Researcher: A tryptophan, with a histidine as its next neighbour, marks the site we are looking at on alpha-ribazole phosphatase from Clostridia. The binder is a 90-residue minibinder.

Target sequence: MTLLYLMRHGETELNTKGVYYGWTDCGLSEKGVKQAQKVALMLKDIKFDTVISSPLKRAKDTAAIVSKFPPEEIVLDGRLKELNFGSWEGRHYQSIQEWDRENWDLWVNNWKEAAPPGGESFMDMYRRVEESVKEILEKYSGQTLLVVTHQGCLRMIMSILLNLDYDGYWHFTFAHGTYSLLEIKHGLCVVQKIN

Starting binder: EEEEERNEPRHKVFIITDDGKRYVALVRYRYNEEEDELEPEAFIMEFVEPEAKKKGFGDNEEVEEFSEEERERLKRKAKEVFRALRERER

A model of the two together, with the target as the first chain:
């Protein structure tokens, strides 16, 4: 039986600005650090066997705070990064609608296959996340795991593990400062907690 | 015995409506050893429209808080829908 603790990173300053960002490597705000510390207290009696994180600073620092693992013992998996928003990184959607309208309209109307210029499509990211999830479950079978990643990645992980296909992506939201818990037993996923 | 339980539970995710608002329900069966039967377990989440998600992606962190009474009512409604769906699929 595998226990999978899933977390969104703590808040960053970019979260409060309402801009898209994925691969832009910003760190936790003061509030984000406190959110991670809150979860560390919630999980103080849990002994993680392996801690896996997106390599982006906001996720890696959250994982270190919550798990109390030395940073060098945290397994970094680049496939767990958020969507690459390309030229839209750091920009508000209203601004994008003004200077990149054609690509915005294409993306809104074809959300699975279209990509921000220089970025990733939903399907590009889904494929890498699916590969990561399969490998994690195979390699760390029977362990108690902490995985710290991003909103879009968590939505994909849930869709994959619950067999909800692509539309399942829109069924979940993940808050900062809390965690979700899945129990995996012989390929069956049981949701124990969401947020 | 445990293999039967591991092969029984299936999650269903569906939308329920209550008082004009939509919610996401995730429901599964769980074996209750005391009653020697399967019973549903439900989780309730806010429904977020795809278009709203794209505009507020990454920075809209408000999670709707349900009162305990509201949450239990929604769970009961979700379980009733789940049971009805399973009976039609037999």

How does it sit on the target?

Modeller: All the structures here are computed, and each binding change reflects how a structure prediction model rates that variant's interface, not a measurement. The binder's three strands lie against target H171, F172 and the V190 to I194 stretch. A long binder loop reaches that tryptophan, target W170, and other aromatics near it. Each round is compared with the parent sequence, the best design so far.

Researcher: What happens with the loop substitutions P50L and K53E?

Modeller: The predicted effect is negative. Binder P50 has no steady contact in the parent, while K53 rests against target W170. The variant has no reliable pose, so its contacts are unknown. A carboxylate may suit the indole ring poorly, or losing proline may loosen the loop.

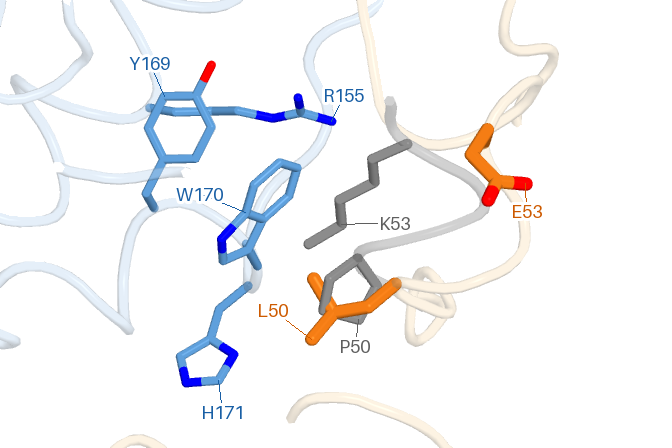
K53E and P50L laid onto the parent's pose near target W170 and H171, with old side chains gray, new ones orange and target residues blue. These views use one predicted model apiece and draw its polar contacts as dashes; the discussion ignores those that don't recur across predictions.

Researcher: How about L26E in the second strand, with K54Q, G58D and D59E in the loop?

Modeller: Predicted affinity falls, and the binder's placement becomes uncertain. In the parent, L26 touches target F172 and V191, K54 lies against target W107, V108 and W111, D59 grazes target N15, and G58 has no stable contact. A charge facing the nonpolar F172 patch is a plausible cause, though no substitution is isolated.

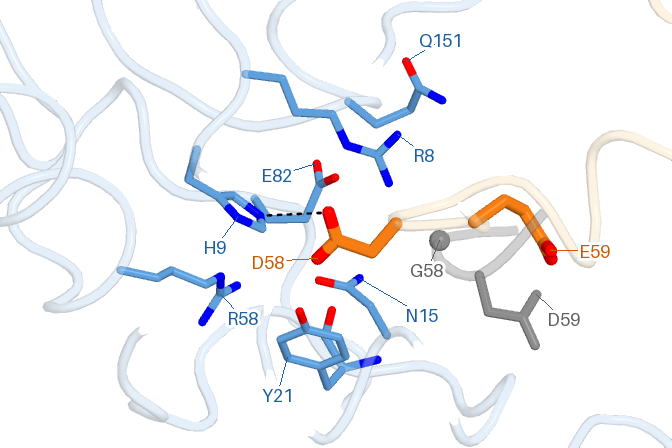
D59E and G58D, with target R8, H9, N15 and E82.

Researcher: And M45I, in the third strand?

Modeller: It scores below the parent. Binder M45 fits against target F172 and I194, and with isoleucine no dependable pose emerges. Both residues are hydrophobic, so shape probably matters: methionine is long and flexible, whereas isoleucine branches next to the backbone.

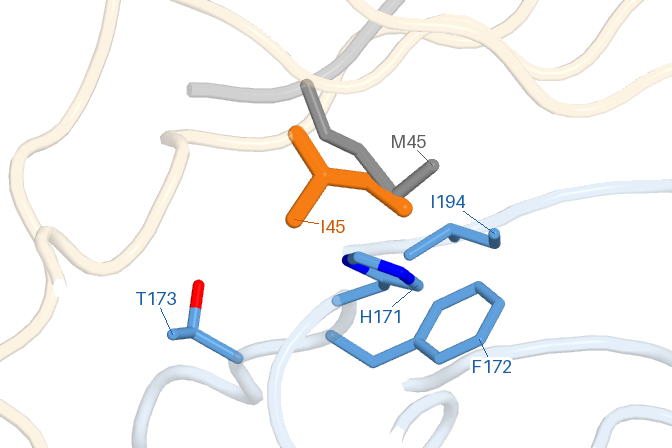
M45I beside target F172 and I194.

Researcher: What do F43E and K54R do?

Modeller: Together they are expected to reduce affinity. Binder F43, in the third strand, covers target V191, Q192 and K193, and the variant cannot be placed with confidence. Trading that ring for a charge looks more disruptive than lengthening the cation at 54, but the effects cannot be separated.

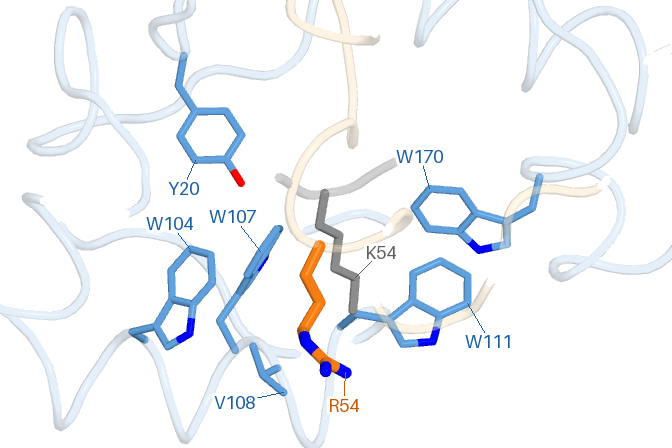
K54R among target Y20, W107, V108 and W111.

Researcher: What about K53M and V63P, both in the loop?

Modeller: This pair outperforms the parent in silico. Binder M53 keeps the contact with target W170, now without a charge. Where V63 touches only target A175, P63 also reaches T173 and F174. Binder E62 gains a salt bridge to target R8 and a hydrogen bond to H176. Better nonpolar packing or a stiffer loop could be responsible. Both substitutions enter the parent sequence.

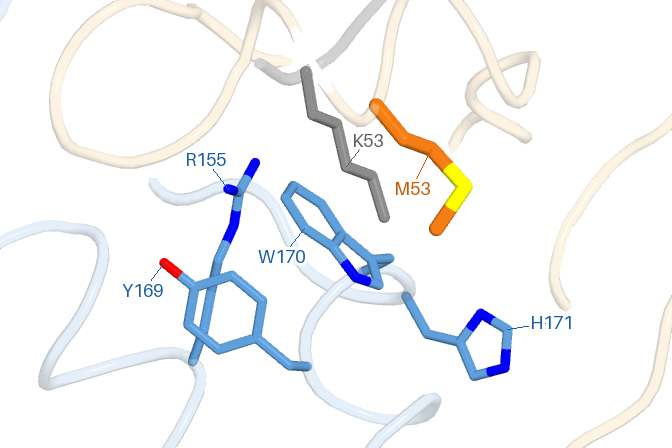
K53M next to target W170.

Researcher: How does M45L with M53P fare?

Modeller: Predicted affinity drops. The parent's methionines meet target F172 and I194 from position 45, and W170 from position 53. The variant gives no trustworthy pose. Leucine may lack methionine's reach and proline may distort the loop, so either could be at fault.

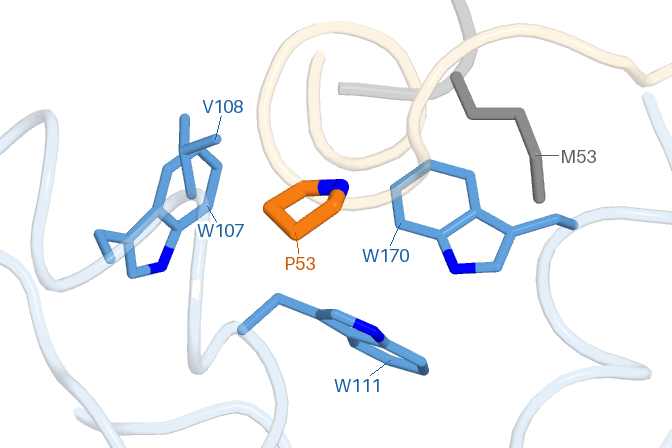
M53P laid onto the parent's pose, with target W107, W111 and W170.

Researcher: What does the charge reversal E62R do in the loop?

Modeller: It scores about level with the parent, which stays. The links to target R8 and H176 go, and the arginine pairs with target E11 while sitting near the like charge of target K31. Binder R10 picks up target L188, and binder F57 loses target L83, F85 and W107. The gains may offset the losses, and the R8 bridge appears dispensable.

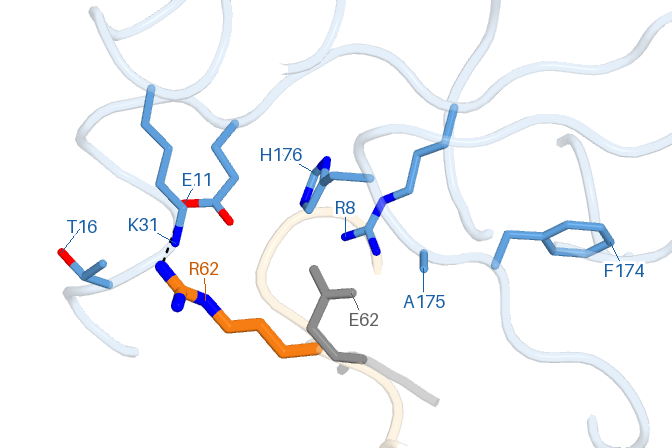
E62R with target R8, E11, K31 and H176.

Researcher: And L26M?

Modeller: The substitution underperforms in silico. Binder L26 leans on target F172, and methionine leaves the pose unresolved. Hydrophobicity alone seems insufficient here, and leucine's compact, branched shape may fit better.

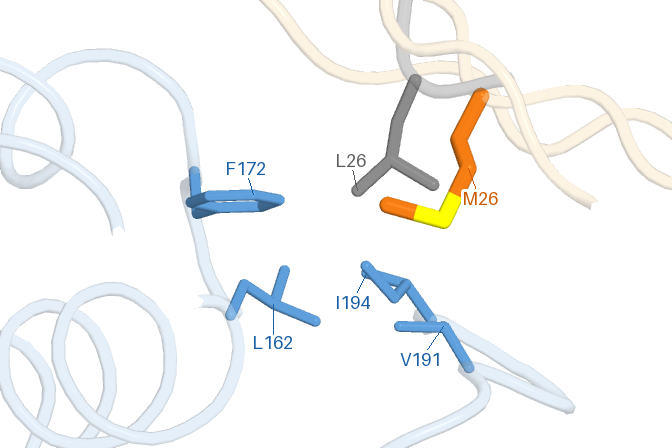
L26M near target F172 and V191.

Researcher: What comes of P9I, F57M, E62I and P63Y, all in loops?

Modeller: Predicted affinity is essentially unchanged, so none is kept. Binder F57 nestles among target L83, F85, W107, W111, F122, Y169 and W170, while methionine retains L83, W107, Y169 and W170. Binder I62 gives up target R8 and H176, Y63 loses target F174, and position 9 stays out of steady contact. The contacts do not explain why these losses cost so little.

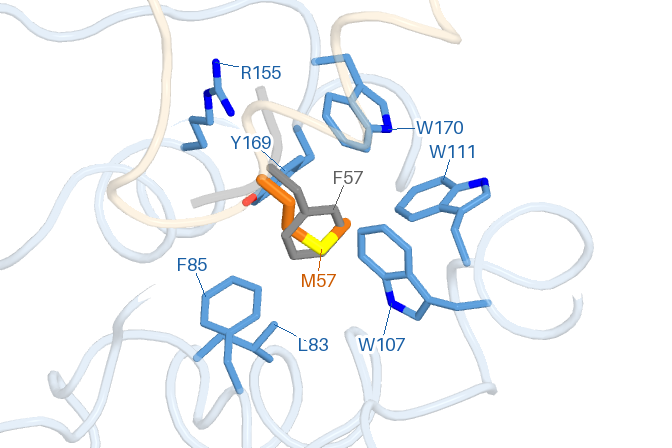
F57M among target L83, F85, W107 and W170.

Researcher: How about L26K, F43K, K55R and P63I?

Modeller: The predicted effect is strongly negative, with no credible pose. In the parent, L26 meets target F172, F43 spans target V191 to I194, P63 lies along target T173 to A175, and K55 only brushes target Y93. Putting lysines into the hydrophobic strand face is the likeliest problem, although the loop substitutions may contribute.

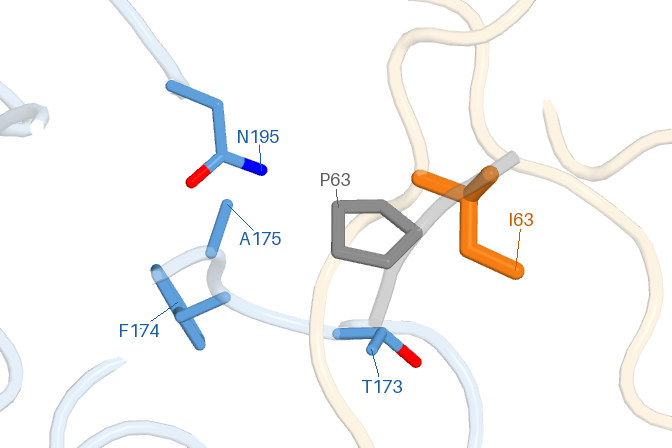
P63I laid onto the parent's pose, beside target T173, F174 and A175.

Researcher: What about K55Y alone?

Modeller: The predicted effect is neutral. The tyrosine settles against target Y93 and W104, where lysine hardly reaches Y93. That extra aromatic contact brings no clear benefit, and the parent keeps its lysine.

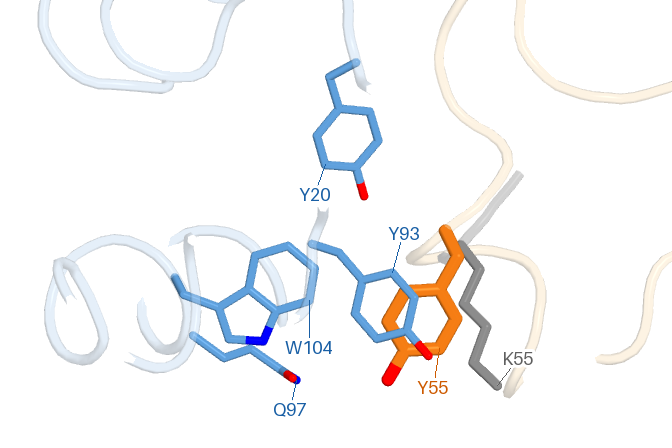
K55Y with target Y93 and W104.

Researcher: And M45Y?

Modeller: Predicted affinity falls sharply, and no convincing pose remains. A rigid phenol ring may be too bulky for the space methionine occupies against target F172 and I194. Together with the isoleucine result, this suggests a narrow shape requirement.

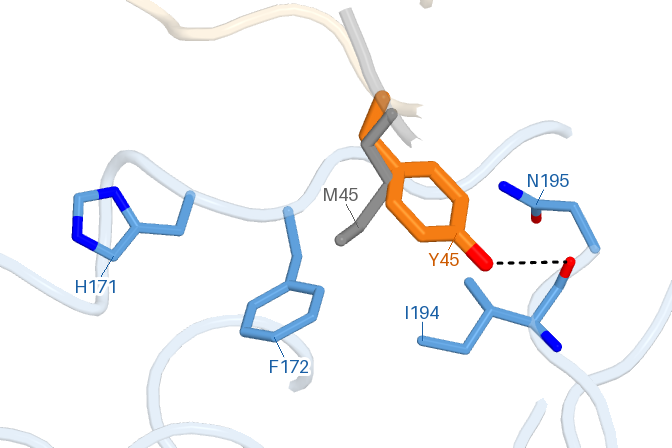
M45Y beside target F172 and I194.

Researcher: What does E61Y do in the loop?

Modeller: It is expected to enhance affinity. The backbone hydrogen bonds to target R8 and Q151 persist, while a salt bridge to target R155 gives way to packing on T173. Binder H11 also loses target L162. The ring's contact may be worth more than the ion pair, which must compete with water. Y61 is carried forward.

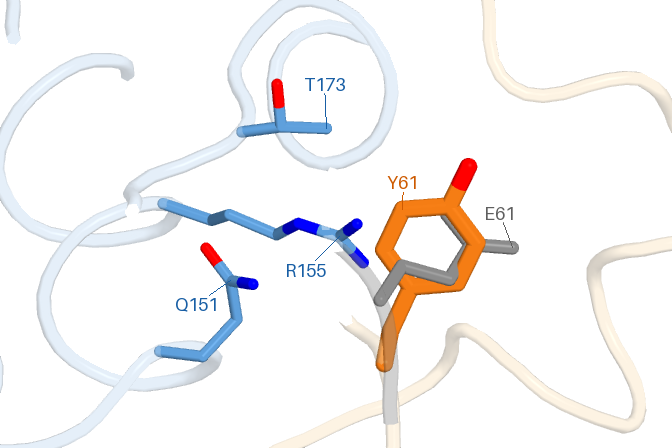
E61Y with target Q151, R155 and T173.

Researcher: How does K54Y compare?

Modeller: It scores above the parent and is kept. In this parent, K54 lies against target Y93 and W104. Tyrosine contacts W104, W107 and V108, and preserves the backbone hydrogen bond to target Y20. Elsewhere, binder H11 regains target L162, L26 touches target F172, and R28 bonds to the backbone of target V191. A ring plausibly suits this tryptophan-rich surface better than a flexible, charged chain.

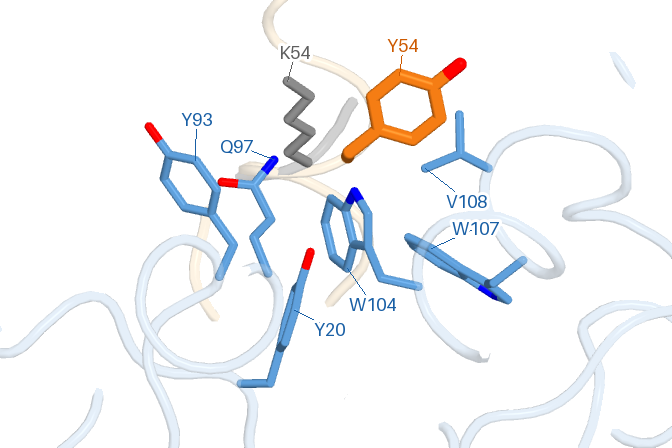
K54Y with target Y20, W104, W107 and V108.

Researcher: What about V24S in the second strand, with P9Y, F47Y and V48I in loops?

Modeller: Predicted affinity rises, and all four join the parent sequence. Binder V24 simply touches target H171, whereas serine also hydrogen bonds to its side chain and backbone. Positions 9 and 47 previously have no steady contact, but Y9 now meets target V190, and Y47 meets target W170 and H171. Binder I48 keeps valine's contact with target W170, adding a backbone-to-backbone hydrogen bond there and packing on T173.

Binder E8, I15 and G58 gain contacts with target L188, H171 and Y169 respectively, while binder R28, E46 and D59 stop packing against target V190, T173 and Y21. Closer engagement of target W170 and H171 may explain the gain, but no single substitution can be credited.

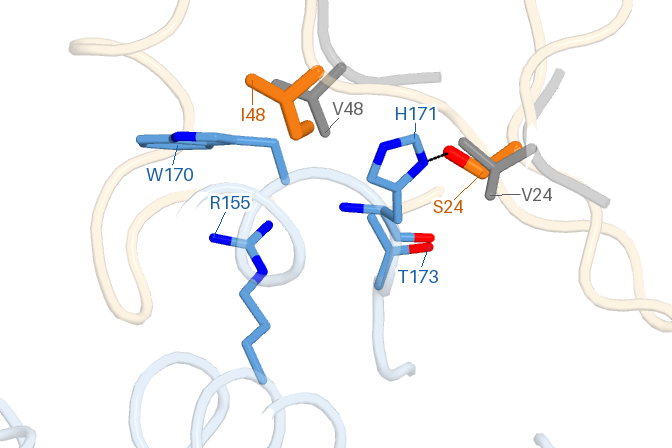
V48I and V24S around target W170, H171 and T173.

Researcher: And I15A, in the first strand?

Modeller: Predicted affinity holds about steady, and the parent stays. Isoleucine rests on target H171, which alanine scarcely reaches, so that contact seems to contribute little.

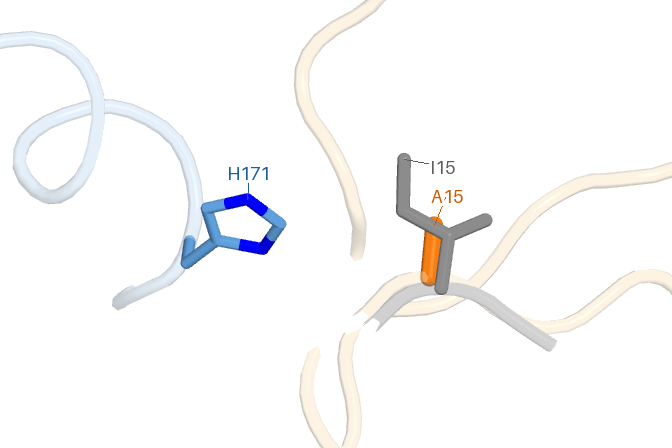
I15A beside target H171.

Researcher: What does E80A do, in the second helix?

Modeller: It scores much like the parent and is not kept. Neither residue makes a lasting contact with the target, which fits the lack of effect.

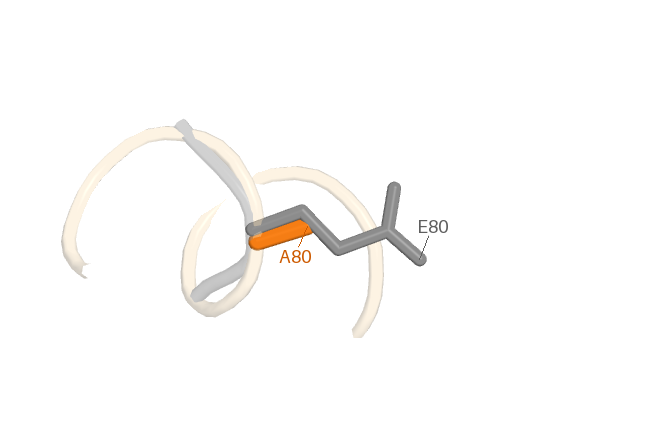
E80A, with no target residue close enough to be drawn.

Researcher: Which design is best overall?

Modeller: The one carrying P9Y, V24S, F47Y, V48I, K53M, K54Y, E61Y and V63P. It scores far above the start, and its predicted interface is confident.

Final binder: EEEEERNEYRHKVFIITDDGKRYSALVRYRYNEEEDELEPEAFIMEYIEPEAMYKGFGDNYEPEEFSEEERERLKRKAKEVFRALRERER

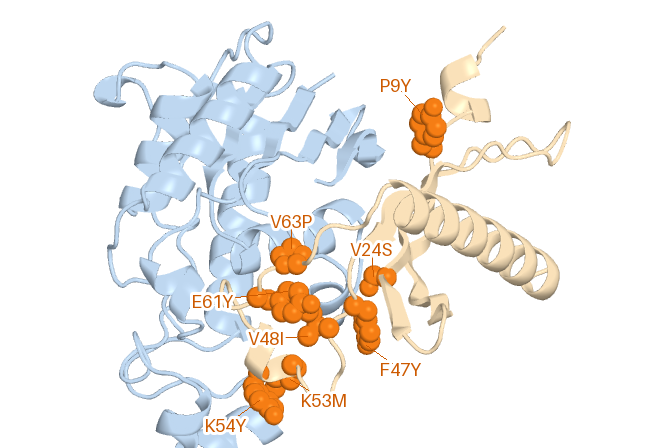
The final complex, with the target pale blue, the binder pale orange and side chains that differ from the start as orange spheres.

Researcher: So what does this target want from a binder?

Modeller: The predictions favor a closely fitted hydrophobic strand face over target F172 and V191 to I194, with leucine at binder position 26, phenylalanine at 43 and methionine at 45. Around target W170 and H171, they favor serine at binder position 24, tyrosine at 47, isoleucine at 48 and methionine at 53. These arrive in combinations, as do tyrosine at 9 and proline at 63, so their individual worth is uncertain. The clearest single gains are tyrosine at 54, against target W104 and W107, and tyrosine at 61, against target T173.

Binder F57 sits in an aromatic pocket, although methionine is tolerated there in one combination. Positions 15, 55, 62 and 80 look permissive. The predictions argue against reshaping positions 26 or 45, even with another hydrophobic residue, and especially against tyrosine at 45. Charges at 26 or 43, and glutamate or proline at 53, are also best avoided, though that evidence comes from combined substitutions.